The target is the large ribosomal subunit protein bL21 from Pseudarthrobacter chlorophenolicus. The site is a stretch of beta strands and adjoining loops, where hydrophobic side chains lie alongside charged and polar ones, and the binder is a 123-residue nanobody. All structures and binding effects here are computed, and none has been measured.

Target sequence: MVYAIVRAGGRQEKVSVGDFVTLNRVAGGAGSTIELPALLLVDGDKITTAAADLAKVTVTAEILQDLRGPKIVIQKFKNKTGYKKRQGHRQELTKVKITGIK

Starting nanobody: EVQLLESGGGEVQPGGSLRLSCAASGFTFSKYFMSWYRQAPGKQREWVSVISTGGNTGYAESVKGRFTISRDNAKNTLYLQMSSLRAEDTAVYYCVRLYLGGSPGADDEHDYWGQGTLVTVKP

Modelled complex:
């Protein structure tokens, strides 16, 4: 079994090929391929953590869609039957599928 | 029932040492990769160390050379020997049994997490 731990923005994610992961927004449209930096590779019983070796590891992901928290302010568009509190800003996110760990 | 019970946390001076233990029950311990994660106040959880079923180990760069993961399959126990502790090592440390198939949250199977043990390195 192969998995990696990748850095995705300010978070770490444990991933295997075929996983779906939501990241902070990255450039590129749906169908684009991106690479995620690895900080651990596990391949069967082989564990790789040295920076020089990890630089050779390629974790590829395909962008499936950009996700944005909608600006849903019910007070803004409709009558005032209730409030929905939206914390902070609209989150800029990207959903990807892990397509390779090599 | 799977149980992971961490112990050995506490307060320590910078440069000090602690040994964390994780008593495992409810599963065949020797068949699973085991890991330590930690979460500092106000920070995201981060991976610390992993040990394979065959005893191969890996460490995050921030702890390499200071922390040693080990396991005793006869006692169903995972260990983390921490030395040369620094203020930035202050965190809740979690014992984790790794799920090695499928994505996290893709089905009912996922990593199992202990309740954590607090390590405080006093400035």
């Amino acid at each position: 079994m192969v998995y990696a731990i990748v850095r995705a923005g300010g978070r770490q994610e444990k991933v295997s090929v075929g996983d779906f992961v939501t990241l902070n927004r990255v450039a590129g449209g749906a169908g684009s391929t991106i690479e995620l930096p690895a900080l651990l590779l596990v391949d069967g019983d082989k564990i790789t953590t040295a920076a020089a070796d990890l630089a050779k590891v390629t974790v590829t992901a395909e962008i499936l869609q950009d996700l944005r928290g909608p600006k849903i302010v019910i007070q803004k568009f409709k009558n005032k039957t209730g409030y929905k509190k939206r914390q902070g800003h609209r989150q800029e996110l990207t959903k990807v599928k892990i397509t390779g760990i090599k | 029932e799977v149980q992971l019970l961490e112990s050995g946390g506490g307060e320590v001076q910078p440069g000090g040492s602690l040994r964390l233990s994780c008593a495992a029950s409810g599963f065949t311990f020797s068949k699973y990769f085991m890991s330590w994660y930690r979460q500092a106040p106000g920070k995201q959880r981060e991976w610390v160390s992993v040990i394979s079923t065959g005893g191969n180990t890996g460490y995050a760069e921030s702890v390499k050379g200071r922390f040693t993961i080990s396991r005793d399959n006869a006692k169903n126990t995972l260990y983390l020997q921490m030395s040369s502790l620094r203020a930035e090592d202050t965190a809740v440390y979690y014992c984790v049994r790794l799920y090695l198939g499928g994505s996290p949250g893709a089905d009912d199977e996922h990593d199992y997490w202990g309740q954590g043990t607090l390590v405080t390195v006093k400035p």

Residues are numbered sequentially along each chain, not by an antibody scheme. The starting nanobody meets the target with its framework and all three binding loops, CDR1, CDR2 and CDR3. It is the first running best, and each mutant is built on the running best of the moment.

The p.Asn56Arg mutant, in CDR2, should bind the target far less tightly than the running best. Asn56 hydrogen bonds to both the backbone and side chain of target Asp45. Arginine might seem a natural partner for that acid, but the mutant has no reliable pose, so its contacts cannot explain the loss. Asn56 stays.

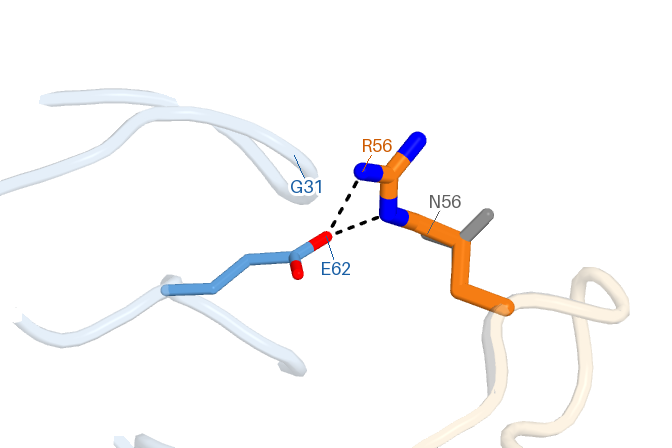
The p.Asn56Arg site, with the old binder laid onto the new pose, the old side chain gray, the new one orange, and target Gly31 and Glu62 blue. Only one of the repeated predictions is pictured each time, with dashes for its possible hydrogen bonds; the text follows the consensus of the predictions, so the two can differ.

The binder bearing p.Gly101Lys, in CDR3, is predicted to engage the target far more tightly than the running best does. Glycine only grazes target Met1, whereas lysine rests against target Ser16, hydrogen bonds to the backbone of Val17 and forms a salt bridge with Asp19. This new foothold plausibly outweighs the hydrogen bonds that binder Ser52 and Asn56 lose to the side chain of target Asp45. Lys101 is carried forward.

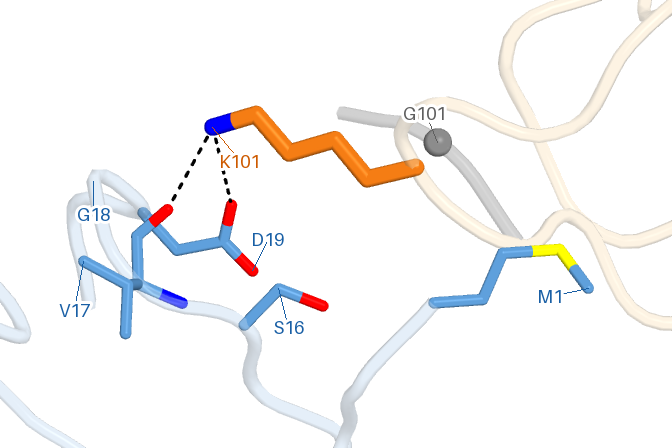
The p.Gly101Lys site with target Met1, Ser16, Val17, Gly18 and Asp19.

When you put p.Asp111Lys into CDR3, predicted affinity falls sharply. Asp111 forms a salt bridge with target Lys14, and the mutation would set two positive charges side by side. Repulsion is a reasonable inference, though the mutant cannot be placed on the target with confidence. Asp111 stays.

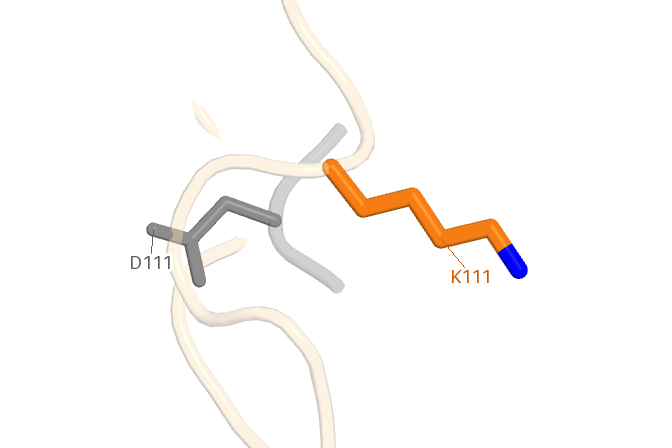
The p.Asp111Lys site, with the old binder laid onto the new pose.

Put simply, p.Lys101Arg is expected to make this binder stick far less tightly. Arginine keeps the salt bridge to target Asp19 and the bond to Val17, while trading contact with Ser16 for packing and a backbone hydrogen bond at Gly18. Elsewhere, binder Lys64 loses its bond to the backbone of target Thr49, but other contacts form. These changes do not readily explain so large a drop, and Lys101 remains.

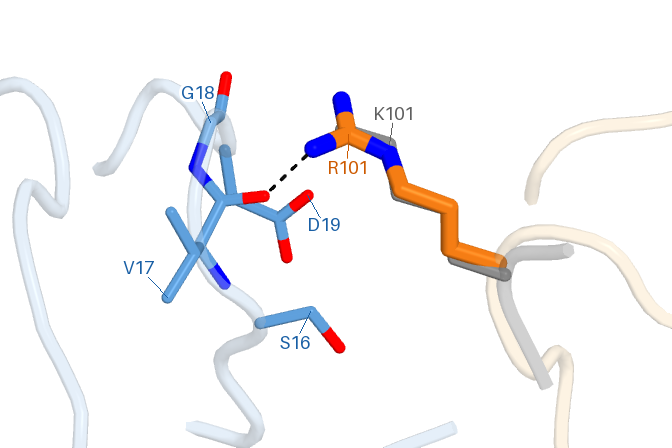
The p.Lys101Arg site with target Ser16, Val17, Gly18 and Asp19.

For p.Lys101His, computed affinity is far below the running best. Histidine still lies against target Ser16, but loses the Val17 bond and offers Asp19 a hydrogen bond in place of a salt bridge, as suits a shorter, mostly neutral side chain. Binder Lys64 again lets go of the target Thr49 backbone. Which loss matters is unclear, and lysine is kept.

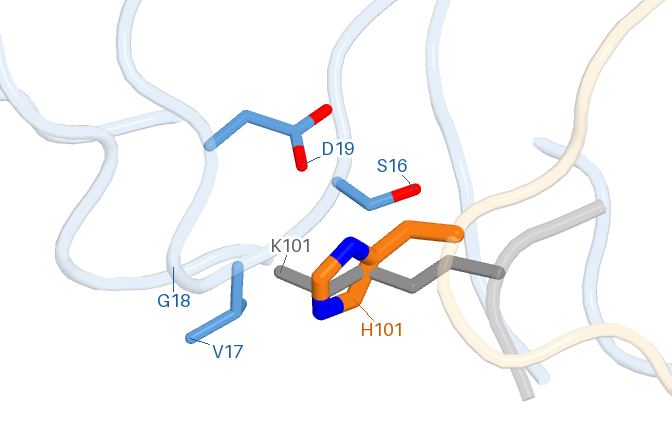
The p.Lys101His site with target Ser16, Val17, Gly18 and Asp19.

The p.Asn56Tyr mutant should bind less tightly than the running best. The nanobody adopts a different pose, in which position 56 leaves the backbone of target Asp45, lies against target Ala30, Gly31 and Leu64, and hydrogen bonds to Glu62. The bulky ring may fit poorly in the original arrangement. The mutation is dropped.

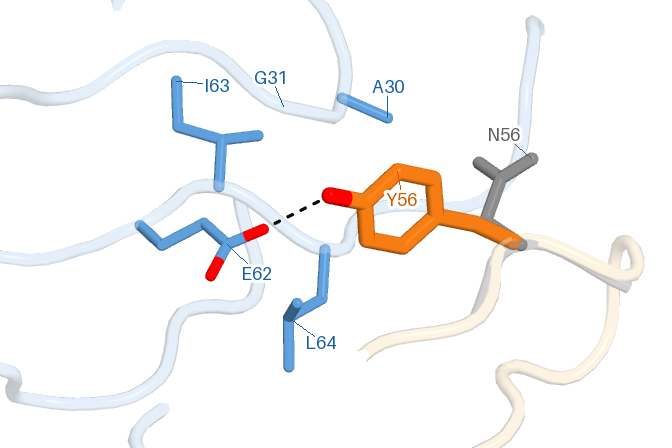
The p.Asn56Tyr site, with the old binder laid onto the new pose, near target Ala30, Gly31, Glu62 and Leu64.

The binder bearing p.His110Tyr, in CDR3, is modelled to engage the target about as tightly as the running best does. Neither ring makes a lasting contact, which probably explains the tie, although neighbouring Asp111 gains some packing against target Lys14. His110 stays.

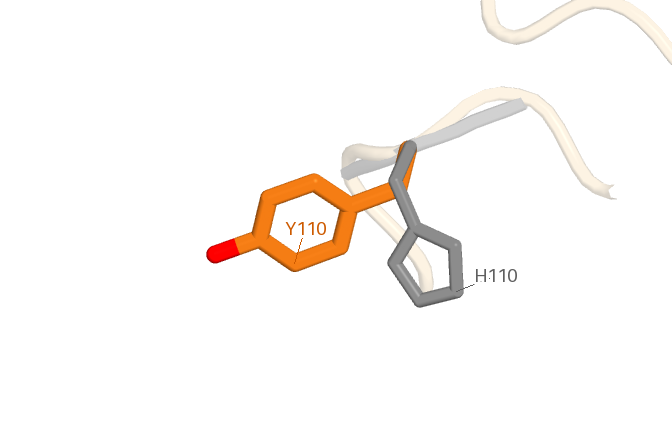
A close-up of p.His110Tyr.

When you put p.Lys101Pro into the binder, predicted affinity roughly holds. Proline keeps the contact with target Ser16 but gives up the Val17 bond and the Asp19 salt bridge. Meanwhile, binder Ser52 and Asn56 regain their bonds to target Asp45, and binder Lys64 settles against target Thr49. The salt bridge thus looks neither essential nor, given arginine, sufficient. Perhaps proline compensates by stiffening the loop, but a tie leaves Lys101 in place.

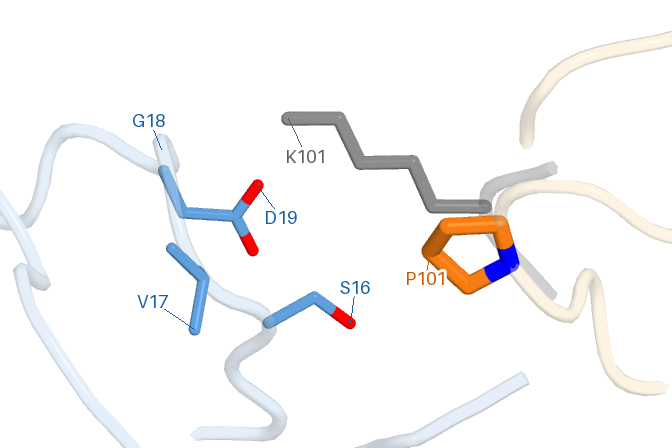
The p.Lys101Pro site with target Ser16, Val17, Gly18 and Asp19.

Put simply, p.Tyr99Trp in CDR3 should leave the binder sticking much as before. This position bonds to target Lys14 through its backbone, which either aromatic residue can do. Binder Leu100 loses touch with target Met1, while binder Ser52 and Asn56 recover bonds to target Asp45. Tyr99 is retained.

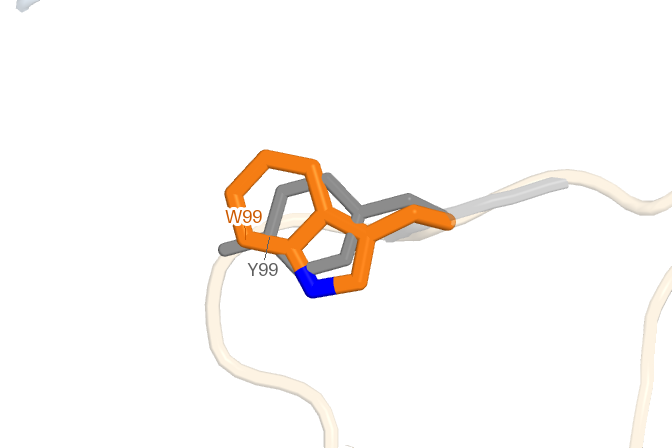
A close-up of p.Tyr99Trp.

For p.Asn56Arg, now made alongside Lys101, computed affinity is sharply down. This time arginine lies against target Asp45 and forms a salt bridge with it, but the bond to that residue's backbone is gone, and binder Lys101 slips off target Ser16. Matching the charge apparently cannot make up for a side chain that may be too long here. Asn56 stays.

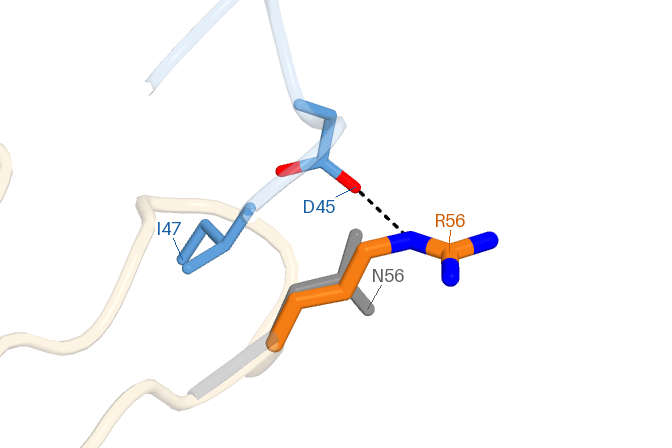
The p.Asn56Arg site with target Asp45 and Ile47.

The p.Tyr59Asn mutant, in CDR2, should bind slightly more tightly than the running best. Both residues only brush target Thr49, so the contacts do not explain the small gain. Asn59 joins Lys101 in the running best.

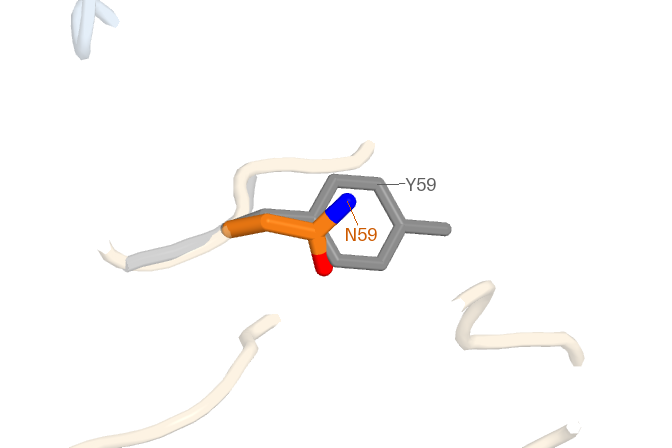
A close-up of p.Tyr59Asn.

The binder bearing p.Asn59Thr is predicted to engage the target about as tightly as the running best does. Threonine, also small and polar, likewise hardly reaches target Thr49. Binder Trp47 picks up target Leu39, and binder Lys64 loses its bond to the target Thr49 backbone, suggesting that this bond alone is not decisive. Asn59 remains.

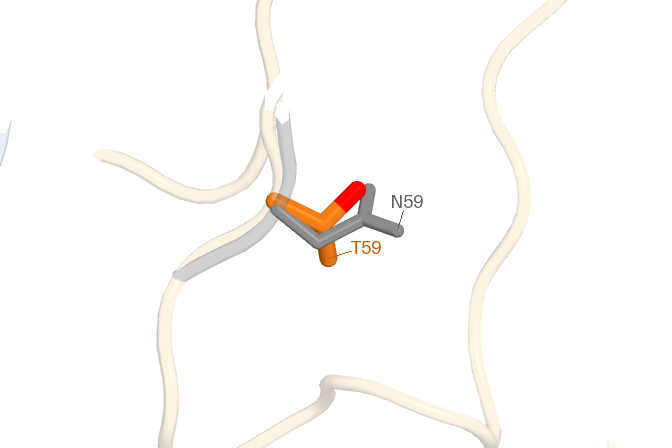
A close-up of p.Asn59Thr.

When you put p.Asn56Ser into the binder, modelled affinity stays about level. Serine preserves the hydrogen bond to the backbone of target Asp45 and adds contact with target Ile47. Set beside arginine and tyrosine, it suggests that this position prefers a compact residue able to make that bond. Asn56 is kept.

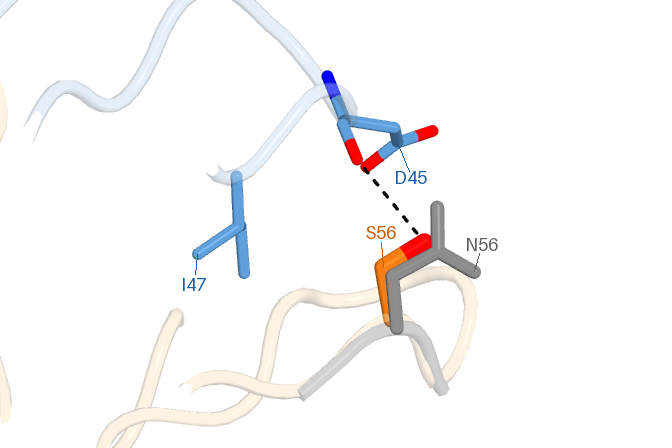
The p.Asn56Ser site with target Asp45 and Ile47.

Put simply, p.Ser103Asp in CDR3 is expected to make the binder stick more tightly. Serine only skims target Met1, whereas aspartate packs against it. A negative charge might also suit the target's nearby amino terminus, though no salt bridge appears. Asp103 is carried forward.

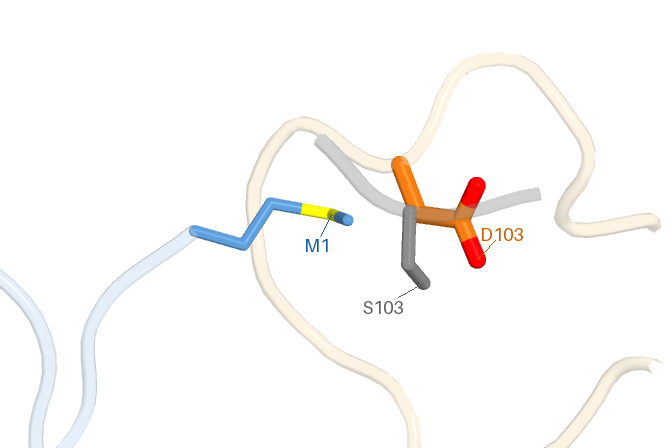
The p.Ser103Asp site with target Met1.

For p.Phe33Ser, in CDR1, computed affinity is essentially flat. The phenylalanine ring rests on target Val42, while serine makes no stable contact, and binder Lys101 also loses its bond to target Val17. New contacts may compensate, as binder Trp47 reaches target Leu39 and binder Lys64 gains a hydrogen bond to target Thr49. Phe33 stays.

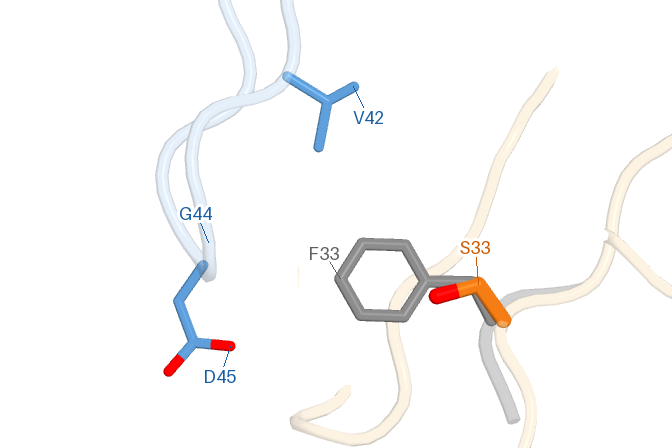
The p.Phe33Ser site with target Val42, Gly44 and Asp45.

The best design of the series carries p.Gly101Lys, p.Tyr59Asn and p.Ser103Asp. It is predicted to bind far more tightly than the start, through a confidently modelled interface.

Final nanobody: EVQLLESGGGEVQPGGSLRLSCAASGFTFSKYFMSWYRQAPGKQREWVSVISTGGNTGNAESVKGRFTISRDNAKNTLYLQMSSLRAEDTAVYYCVRLYLKGDPGADDEHDYWGQGTLVTVKP

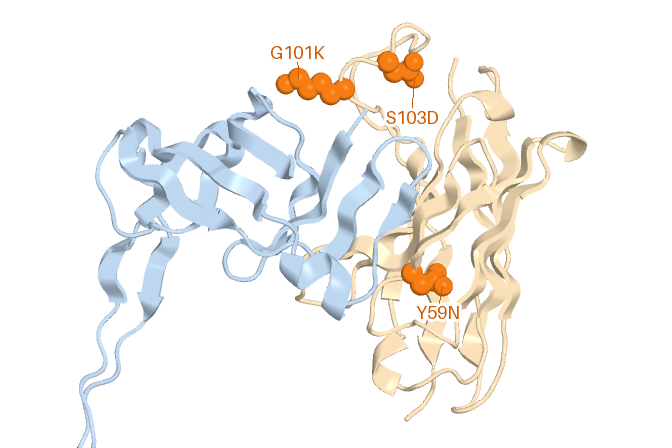
The whole final complex, with the target pale blue, the binder pale orange and the side chains that differ from the start as orange spheres.

So what does bL21 want from a binder? The predictions favor a design that covers its hydrophobic strand residues, with binder Trp47 on target Ile5 and Leu40, binder Val50 on target Leu40 and Ile47, and binder Leu100 on target Tyr3 and nearby Met1. Those positions are never varied, so their importance is inferred from contacts alone. Binder Phe33 covers target Val42 but appears replaceable.

In CDR3, the predictions favor aspartate at 111 facing target Lys14, which binder Leu98 and the backbone of Tyr99 also hold. They favor lysine or proline at 101 beside target Ser16, and aspartate at 103 against target Met1. In CDR2, they favor asparagine or serine at 56 to bond with the backbone of target Asp45 and, slightly, a small polar residue at 59. They argue against lysine at 111, bulky arginine or tyrosine at 56, and glycine, arginine or histidine at 101.